# Fitting a minibinder to the surface of RuvC

The binder covers a mostly helical surface with nonpolar side chains, bordered by loops and a short stretch of strand. This surface belongs to the crossover junction endodeoxyribonuclease RuvC from an unclassified cyanobacterium. All structures and binding effects here are model predictions, so experiments might show something different.

Target sequence: MDREPIRILGIDPGLERVGFGVVSLLPCGQLVAEDWGVIKTSKKDARPKRLVDIYDAINSLLSQTQPQAVAMEQLFFFRNITTIVPVCEARGAIQMACYQAGFLPVEYTPPQIKLHITGNGRADKTEIQDMVMVLLGLDGRPQPDDAADGLAIALTHAYHVTTTTEAATSLLHA

Starting binder, 75 residues: MRRLARLLAGDADAARFEDAIELFEWQVNVLGLSAREQEEIARELAEIAREARSEDEFRRRGQRVILRFARRRRQ

Modelled complex:
Amino acid sequence: MDREPIRILGIDPGLERVGFGVVSLLPCGQLVAEDWGVIKTSKKDARPKRLVDIYDAINSLLSQTQPQAVAMEQLFFFRNITTIVPVCEARGAIQMACYQAGFLPVEYTPPQIKLHITGNGRADKTEIQDMVMVLLGLDGRPQPDDAADGLAIALTHAYHVTTTTEAATSLLHA
Amino acid sequence: MRRLARLLAGDADAARFEDAIELFEWQVNVLGLSAREQEEIARELAEIAREARSEDEFRRRGQRVILRFARRRRQ
């Protein structure tokens, strides 16, 4: 009997749109995109309702996908101060849902994600999406862009897990 | 498997780009590229390492090599 896949949920926080991607690392070492998409909230709803909607959606996603790990994009301060507060609030809702479900999200900065996916810490959207498509064997660039970002975050964690597990195994046998 | 890194071991020029080669190693394994394909990639990476004036140049050119082989598999 083969070992079970290691499933990773990647989350790209936002108030209006929360991108997500689910990637499995197979026993053979290949990566499979299991699911990807975007959670949307309505600008017509009160802010607290939008946060509850995100919380509920993340709980549903965790229940449906049953990941072993959750990865999230780290807040990276510059350029667009007017959007930071809503992102922080959304991150809070996401972190609470994850914690109550037994997960502490591992966080990666945008430059880390870009570097680990493309080899270029300043990669543009197209470069990232091309590598996501290629590494996951997709027929085209994943849509929408938020979902592609979720997949990229999951892939970044898959790289980290792979390289950390190999180093840990070596130390244990030494 | 660490075939790509092993093929480049002992290459003085490639030694300057160990972190990038680790990333490319992971990518070739994820892509399931054959031993022959990895030998071809290693030769191209060694040539790029000899010519590259920076890690950024090595990474950009090396990434294009990986993509070329990956695109052949999409047929």

Two binder helices supply most of the interface. Helix 2 presents E22, L23, W26, Q27, V30 and L31, while helix 4 presents R59, Q63, L67 and R74. Each variant is made from the best design so far, called the parent.

## Variant 1

Does L31->F + Q63->M + L67->F bind better or worse than the parent? Far worse, by prediction. The original side chains together cover target T118, M131, V134 and L135. The variant has no reliable placement, so crowding by the two new rings is only a possible explanation.

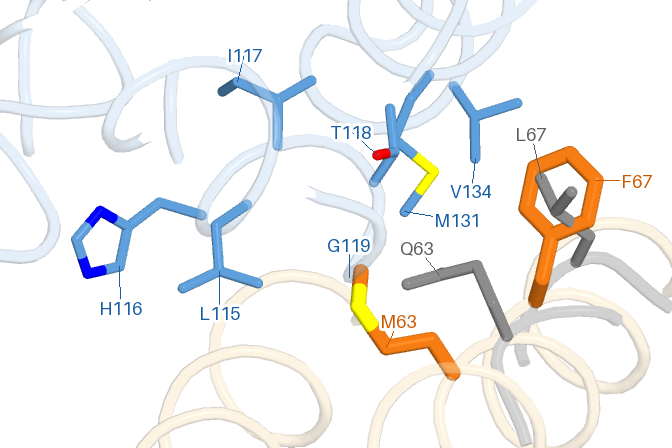
Q63->M + L67->F near target T118, M131 and V134, with old side chains gray, new ones orange and target residues blue. Here and below, any dashes link polar atoms that lie close in one sampled model; the text counts only contacts that most of the models share.

## Variant 2

Tighter or looser binding after Q27->D + R59->Y? Much looser, the model predicts. Binder Q27 hydrogen-bonds to the target I117 backbone, and binder R59 rests against target L115 and G119. Aspartate is shorter than glutamine and cannot donate a hydrogen bond, which may matter, but no dependable complex emerges.

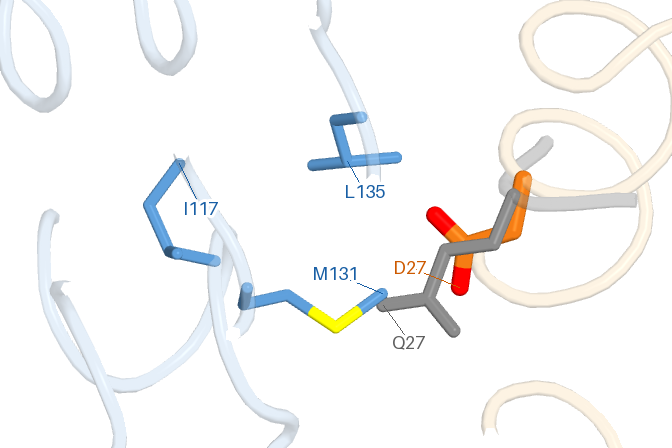
Q27->D beside target I117, M131 and L135.

## Variant 3

Is E22->L + R59->E + L67->K favourable or unfavourable for binding? Unfavourable, as computed. The replacements give up packing on target T163, L115 and V134, respectively, and binder R2 loses its salt bridge to target E166. Lysine still meets target M131, but its charge probably suits that nonpolar patch poorly.

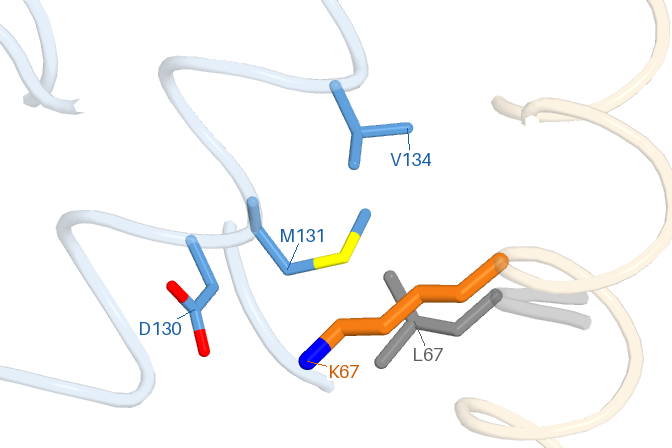
L67->K beside target D130, M131 and V134.

## Variant 4

Does R59->F + R74->F leave binding better or worse? Far worse, in the model. Binder R74 hydrogen-bonds to the backbone of target L138 and D139, which a phenyl ring cannot do. Binder F59 keeps target G119 but loses target L115, and the binder's R2 salt bridge disappears again.

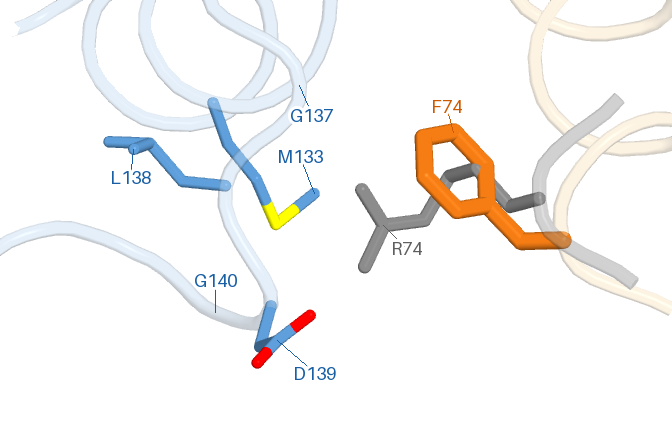
R74->F near target M133, L138 and D139.

## Variant 5

Is binding tighter or looser with R2->L + L31->R + Q63->S? Predicted binding is looser. Binder R31 and S63 gain hydrogen bonds to the backbone of target V134 and T118. These and other new contacts apparently cannot offset the costs: the salt bridge goes, binder W26 leaves target L135, and binder R71 approaches the similarly charged target R141.

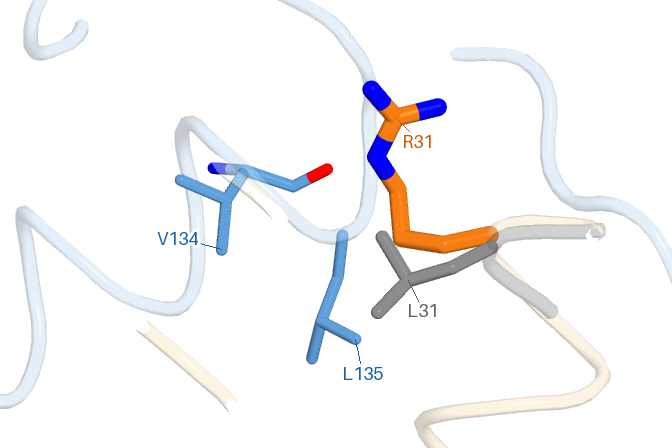
L31->R beside target V134 and L135.

## Variant 6

Does W26->T + R74->Y favour or disfavour binding? It is predicted to be strongly unfavourable. Binder W26 spans target L31, L135, A158, Y159 and T162, a patch probably too broad for threonine. The arginine that bonds to the target backbone also goes, and the binder's placement becomes uncertain.

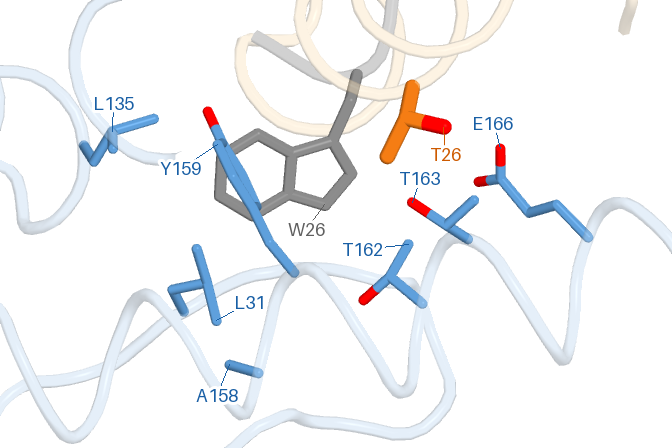
W26->T among target L31, L135, A158, Y159 and T162.

## Variant 7

Better or worse binding with W26->F + G32->Q? Better, by prediction, and this becomes the parent. The smaller ring keeps target A158, Y159 and T162 while releasing target L31 and L135. In the binder's loop, where glycine has no lasting contact, Q32 hydrogen-bonds to the target C28 backbone and lies against target Q30. Either replacement could account for the gain.

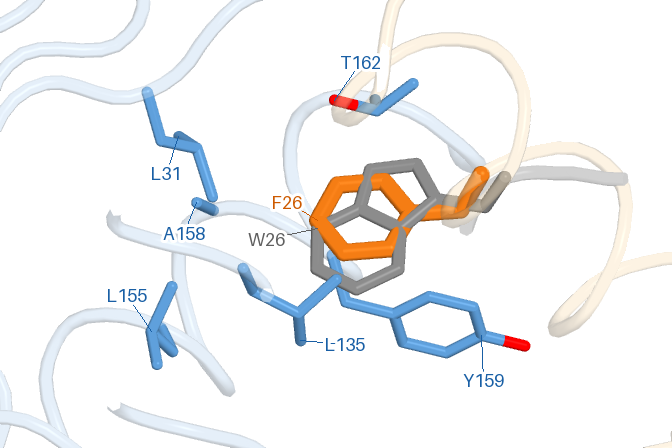
W26->F among target L31, A158, Y159 and T162.

## Variant 8

Does L31->A + R59->Q tighten or loosen binding? It greatly loosens modelled binding. Binder L31 covers target V134 and L135, which alanine may be too short to reach. Glutamine likewise shortens the side chain facing target L115, though no trustworthy structure confirms either loss.

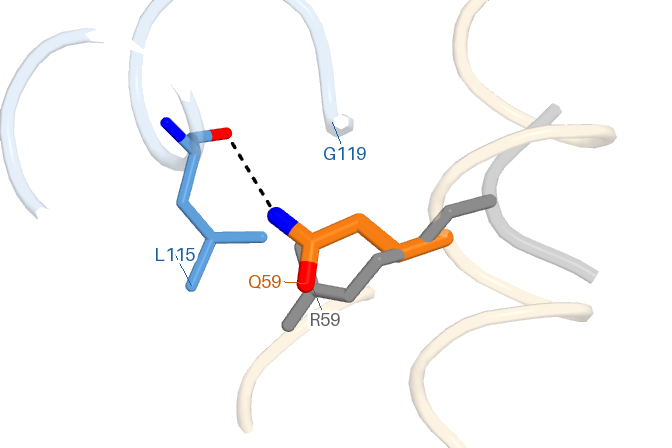
R59->Q beside target L115 and G119.

## Variant 9

Is E22->V + V30->I + R59->P favourable or unfavourable? Very unfavourable for predicted binding. Binder V22 adds target Y159, and binder I30 retains target L31 and L135. Binder P59, however, loses target L115 and may distort helix 4, since proline lacks a backbone amide hydrogen.

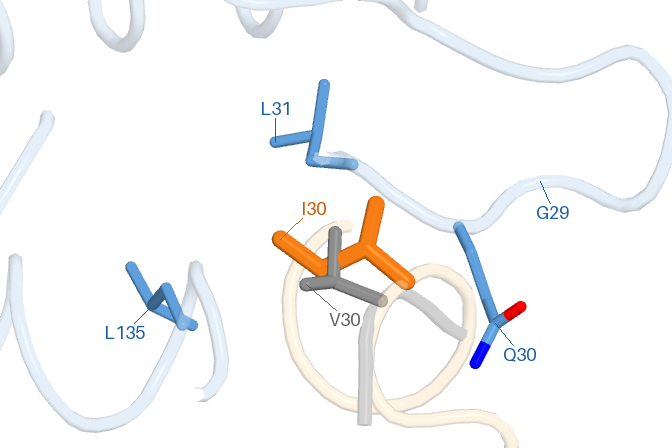
V30->I beside target L31 and L135.

## Variant 10

Does E22->P + V30->A bind better or worse than the parent? Better, as computed, and both replacements carry forward. Binder P22 only grazes target Y159 and T163. Binder A30 releases target L135 but keeps target L31, which binder F26 now also reaches. The smaller alanine may let the ring settle, although its effect is not isolated.

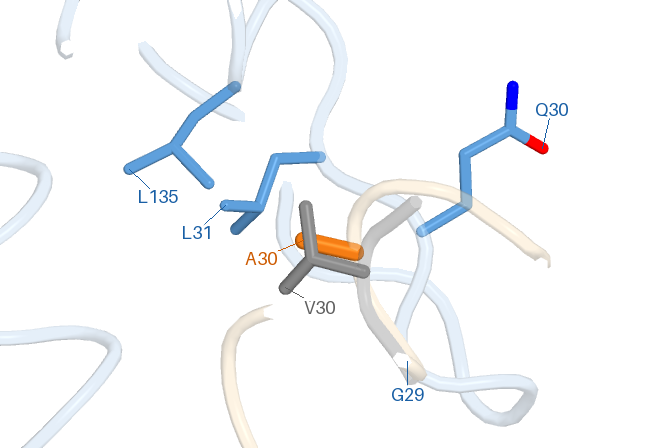
V30->A near target Q30, L31 and L135.

## Variant 11

Tighter or looser after F26->Y + Q27->M + R59->N? Looser binding is expected. Tyrosine gains a hydrogen bond to the target L155 backbone but leaves target T162. Methionine forfeits the bond to target I117, asparagine only brushes target G119, and binder L31 slips off target L135. These losses seem to outweigh the gains.

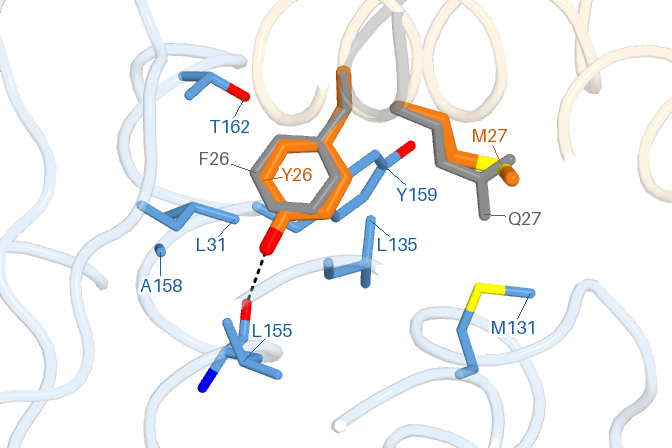
F26->Y + Q27->M near target M131, L135, L155 and Y159.

## Variant 12

Is M1->Q + E25->Q + R73->Q favourable or unfavourable for binding? Favourable in the model, making this the new parent. Binder Q1 hydrogen-bonds to the target P27 backbone, giving a previously unengaged position a hold on the rim. That may explain the gain, though binder Q25 and Q73 could contribute without steadily touching the target.

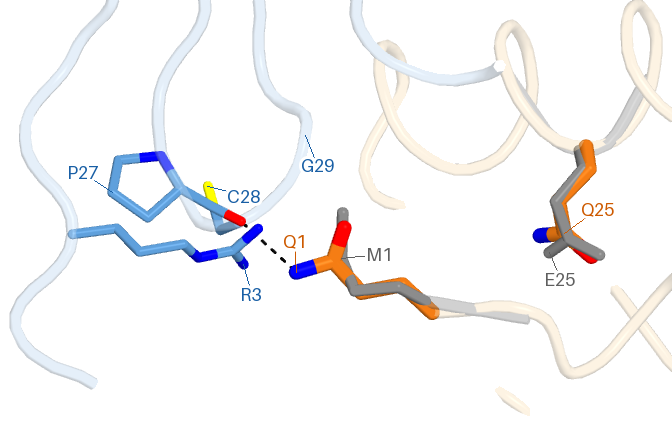
M1->Q + E25->Q shown with target P27, C28 and G29.

## Variant 13

Is binding better or worse with L23->S + F26->L? Far worse, the model suggests. Binder L23 lies against target H116 and Y159, and binder F26 shares that tyrosine. Shrinking both side chains plausibly removes too much nonpolar surface, but the variant cannot be placed reliably.

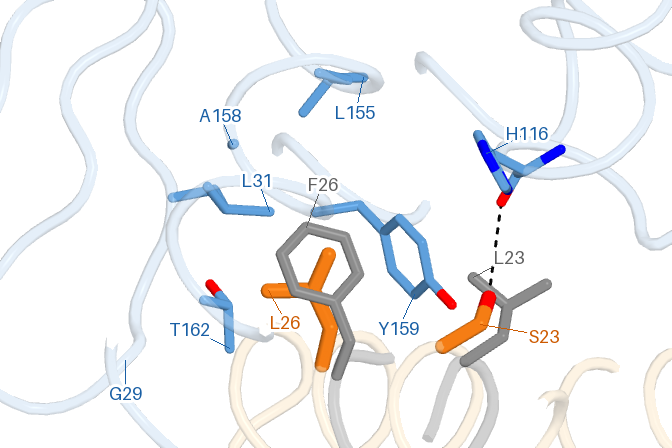
L23->S + F26->L near target L31, H116 and Y159.

## Variant 14

Does A5->I + P22->E + V28->A make binding tighter or looser? Neither, really: predicted binding is about equal, and the parent stays. Binder positions 5 and 28 remain off the interface, while binder E22 only skims target Y159 and T163. A new contact between binder N29 and target G29 brings no evident net benefit.

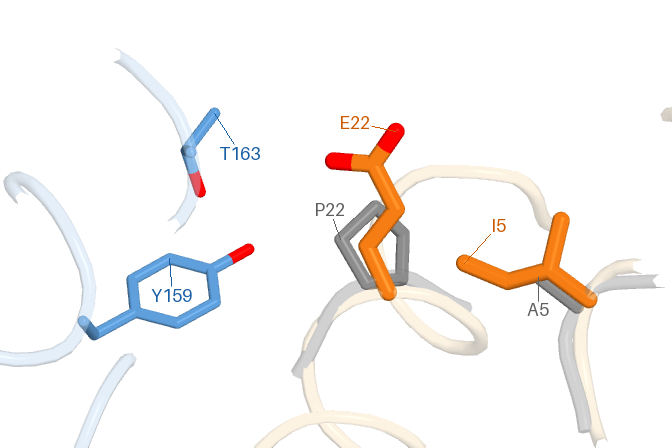
A5->I + P22->E shown with target Y159 and T163.

## Variant 15

Does L23->Q + A30->I favour or disfavour binding? It strongly disfavours computed binding. Polar binder Q23 keeps target H116 but loses target Y159. Isoleucine adds target L135, yet binder F26, Q32 and L67 lose their packing on target L31, Q30 and M131, respectively, suggesting a wider shift in fit.

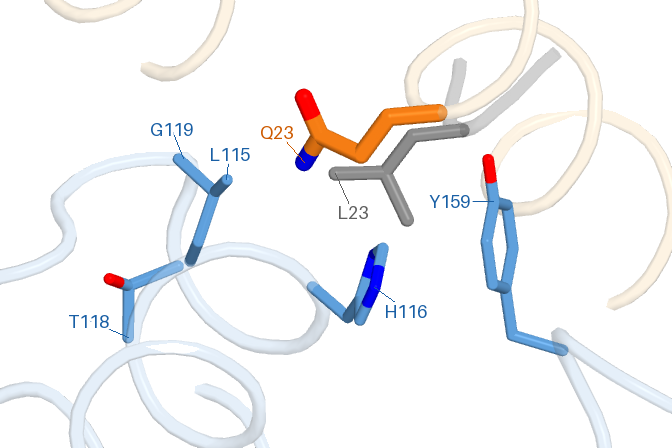
L23->Q beside target H116 and Y159.

## Variant 16

Better or worse binding after Q27->L + Q63->N + R74->I? The prediction is far worse. The two nonpolar side chains cannot keep the hydrogen bonds to the backbone of target I117 and L138. Binder N63 trades packing for a bond to the target T118 backbone, apparently too little compensation.

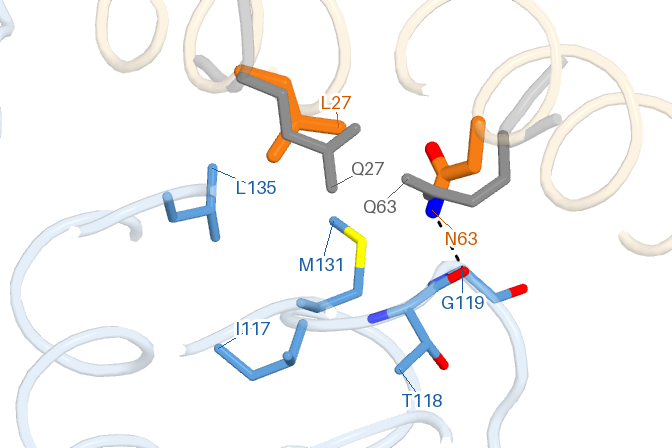
Q27->L + Q63->N near target I117, T118 and L135.

## Variant 17

Tighter or looser with L23->V + F26->M + L31->V? Much looser, as modelled, with no convincing bound arrangement. Valine is shorter than leucine and less suited to helices, so it may cover target H116 and V134 poorly. Methionine also removes the flat ring facing target A158 and Y159.

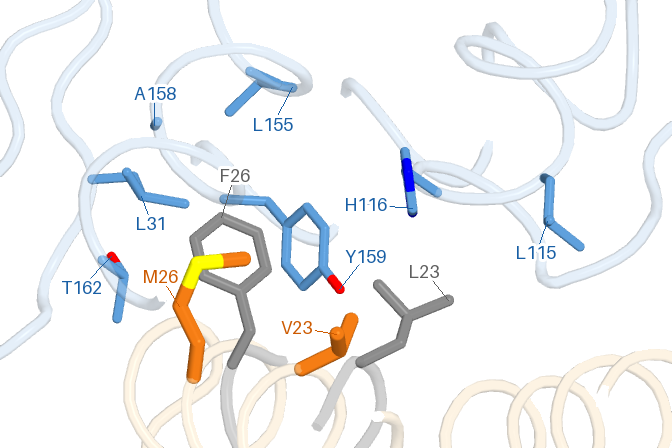
L23->V + F26->M near target H116, A158 and Y159.

## Variant 18

Is R2->N + P22->F + Q27->W favourable or unfavourable? Neither; predicted binding looks about unchanged, so the parent stays. Binder W27 hydrogen-bonds to the backbone of target H116 instead of I117 and spreads across target T118, G119, M131 and L135. Lost packing at binder positions 2 and 63 may cancel the gains, while binder F22 makes only glancing contact.

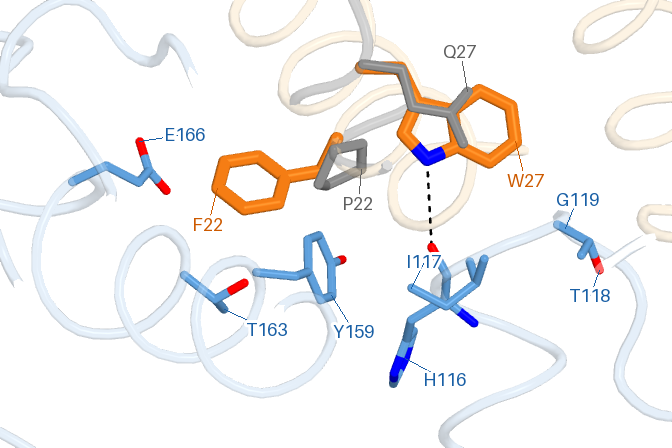
P22->F + Q27->W near target H116, T118 and Y159.

## What this target wants from a binder

The best design is variant 12, predicted to bind far better than the start. It carries M1->Q + E22->P + E25->Q + W26->F + V30->A + G32->Q + R73->Q.

Final sequence: QRRLARLLAGDADAARFEDAIPLFQFQVNALQLSAREQEEIARELAEIAREARSEDEFRRRGQRVILRFARRQRQ

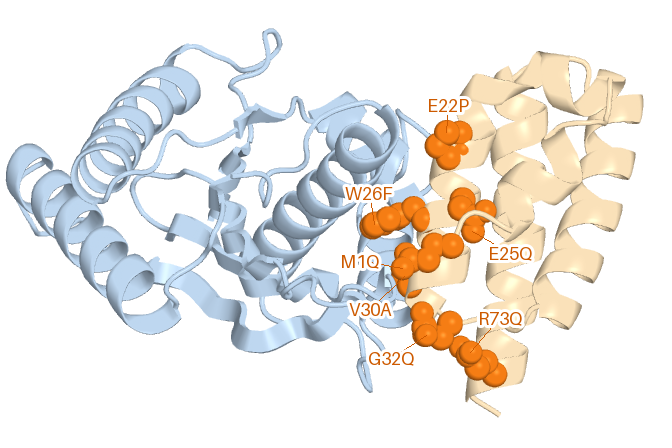
The final complex, with the target pale blue, the binder pale orange and side chains that differ from the start as orange spheres.

The predictions favour a nonpolar core on the binder: leucine at 23 against target H116 and Y159, phenylalanine at 26 against target L31, A158, Y159 and T162, and a small alanine at 30. Binder leucines 31 and 67 cover the patch formed by target M131, V134 and L135.

Around that core, they favour long polar side chains that reach the target backbone, as binder Q1, Q27, Q32 and R74 do, with binder R59 and Q63 lying along target L115, T118, G119 and M131. Binder position 22 appears tolerant, and position 27 may also accept tryptophan, another hydrogen-bond donor.

The predictions discourage losing the binder's ring at 26, shortening or charging its core leucines, replacing its R59, or removing its donors at 27 and 74. Because every variant combines replacements, these preferences for individual positions remain inferences.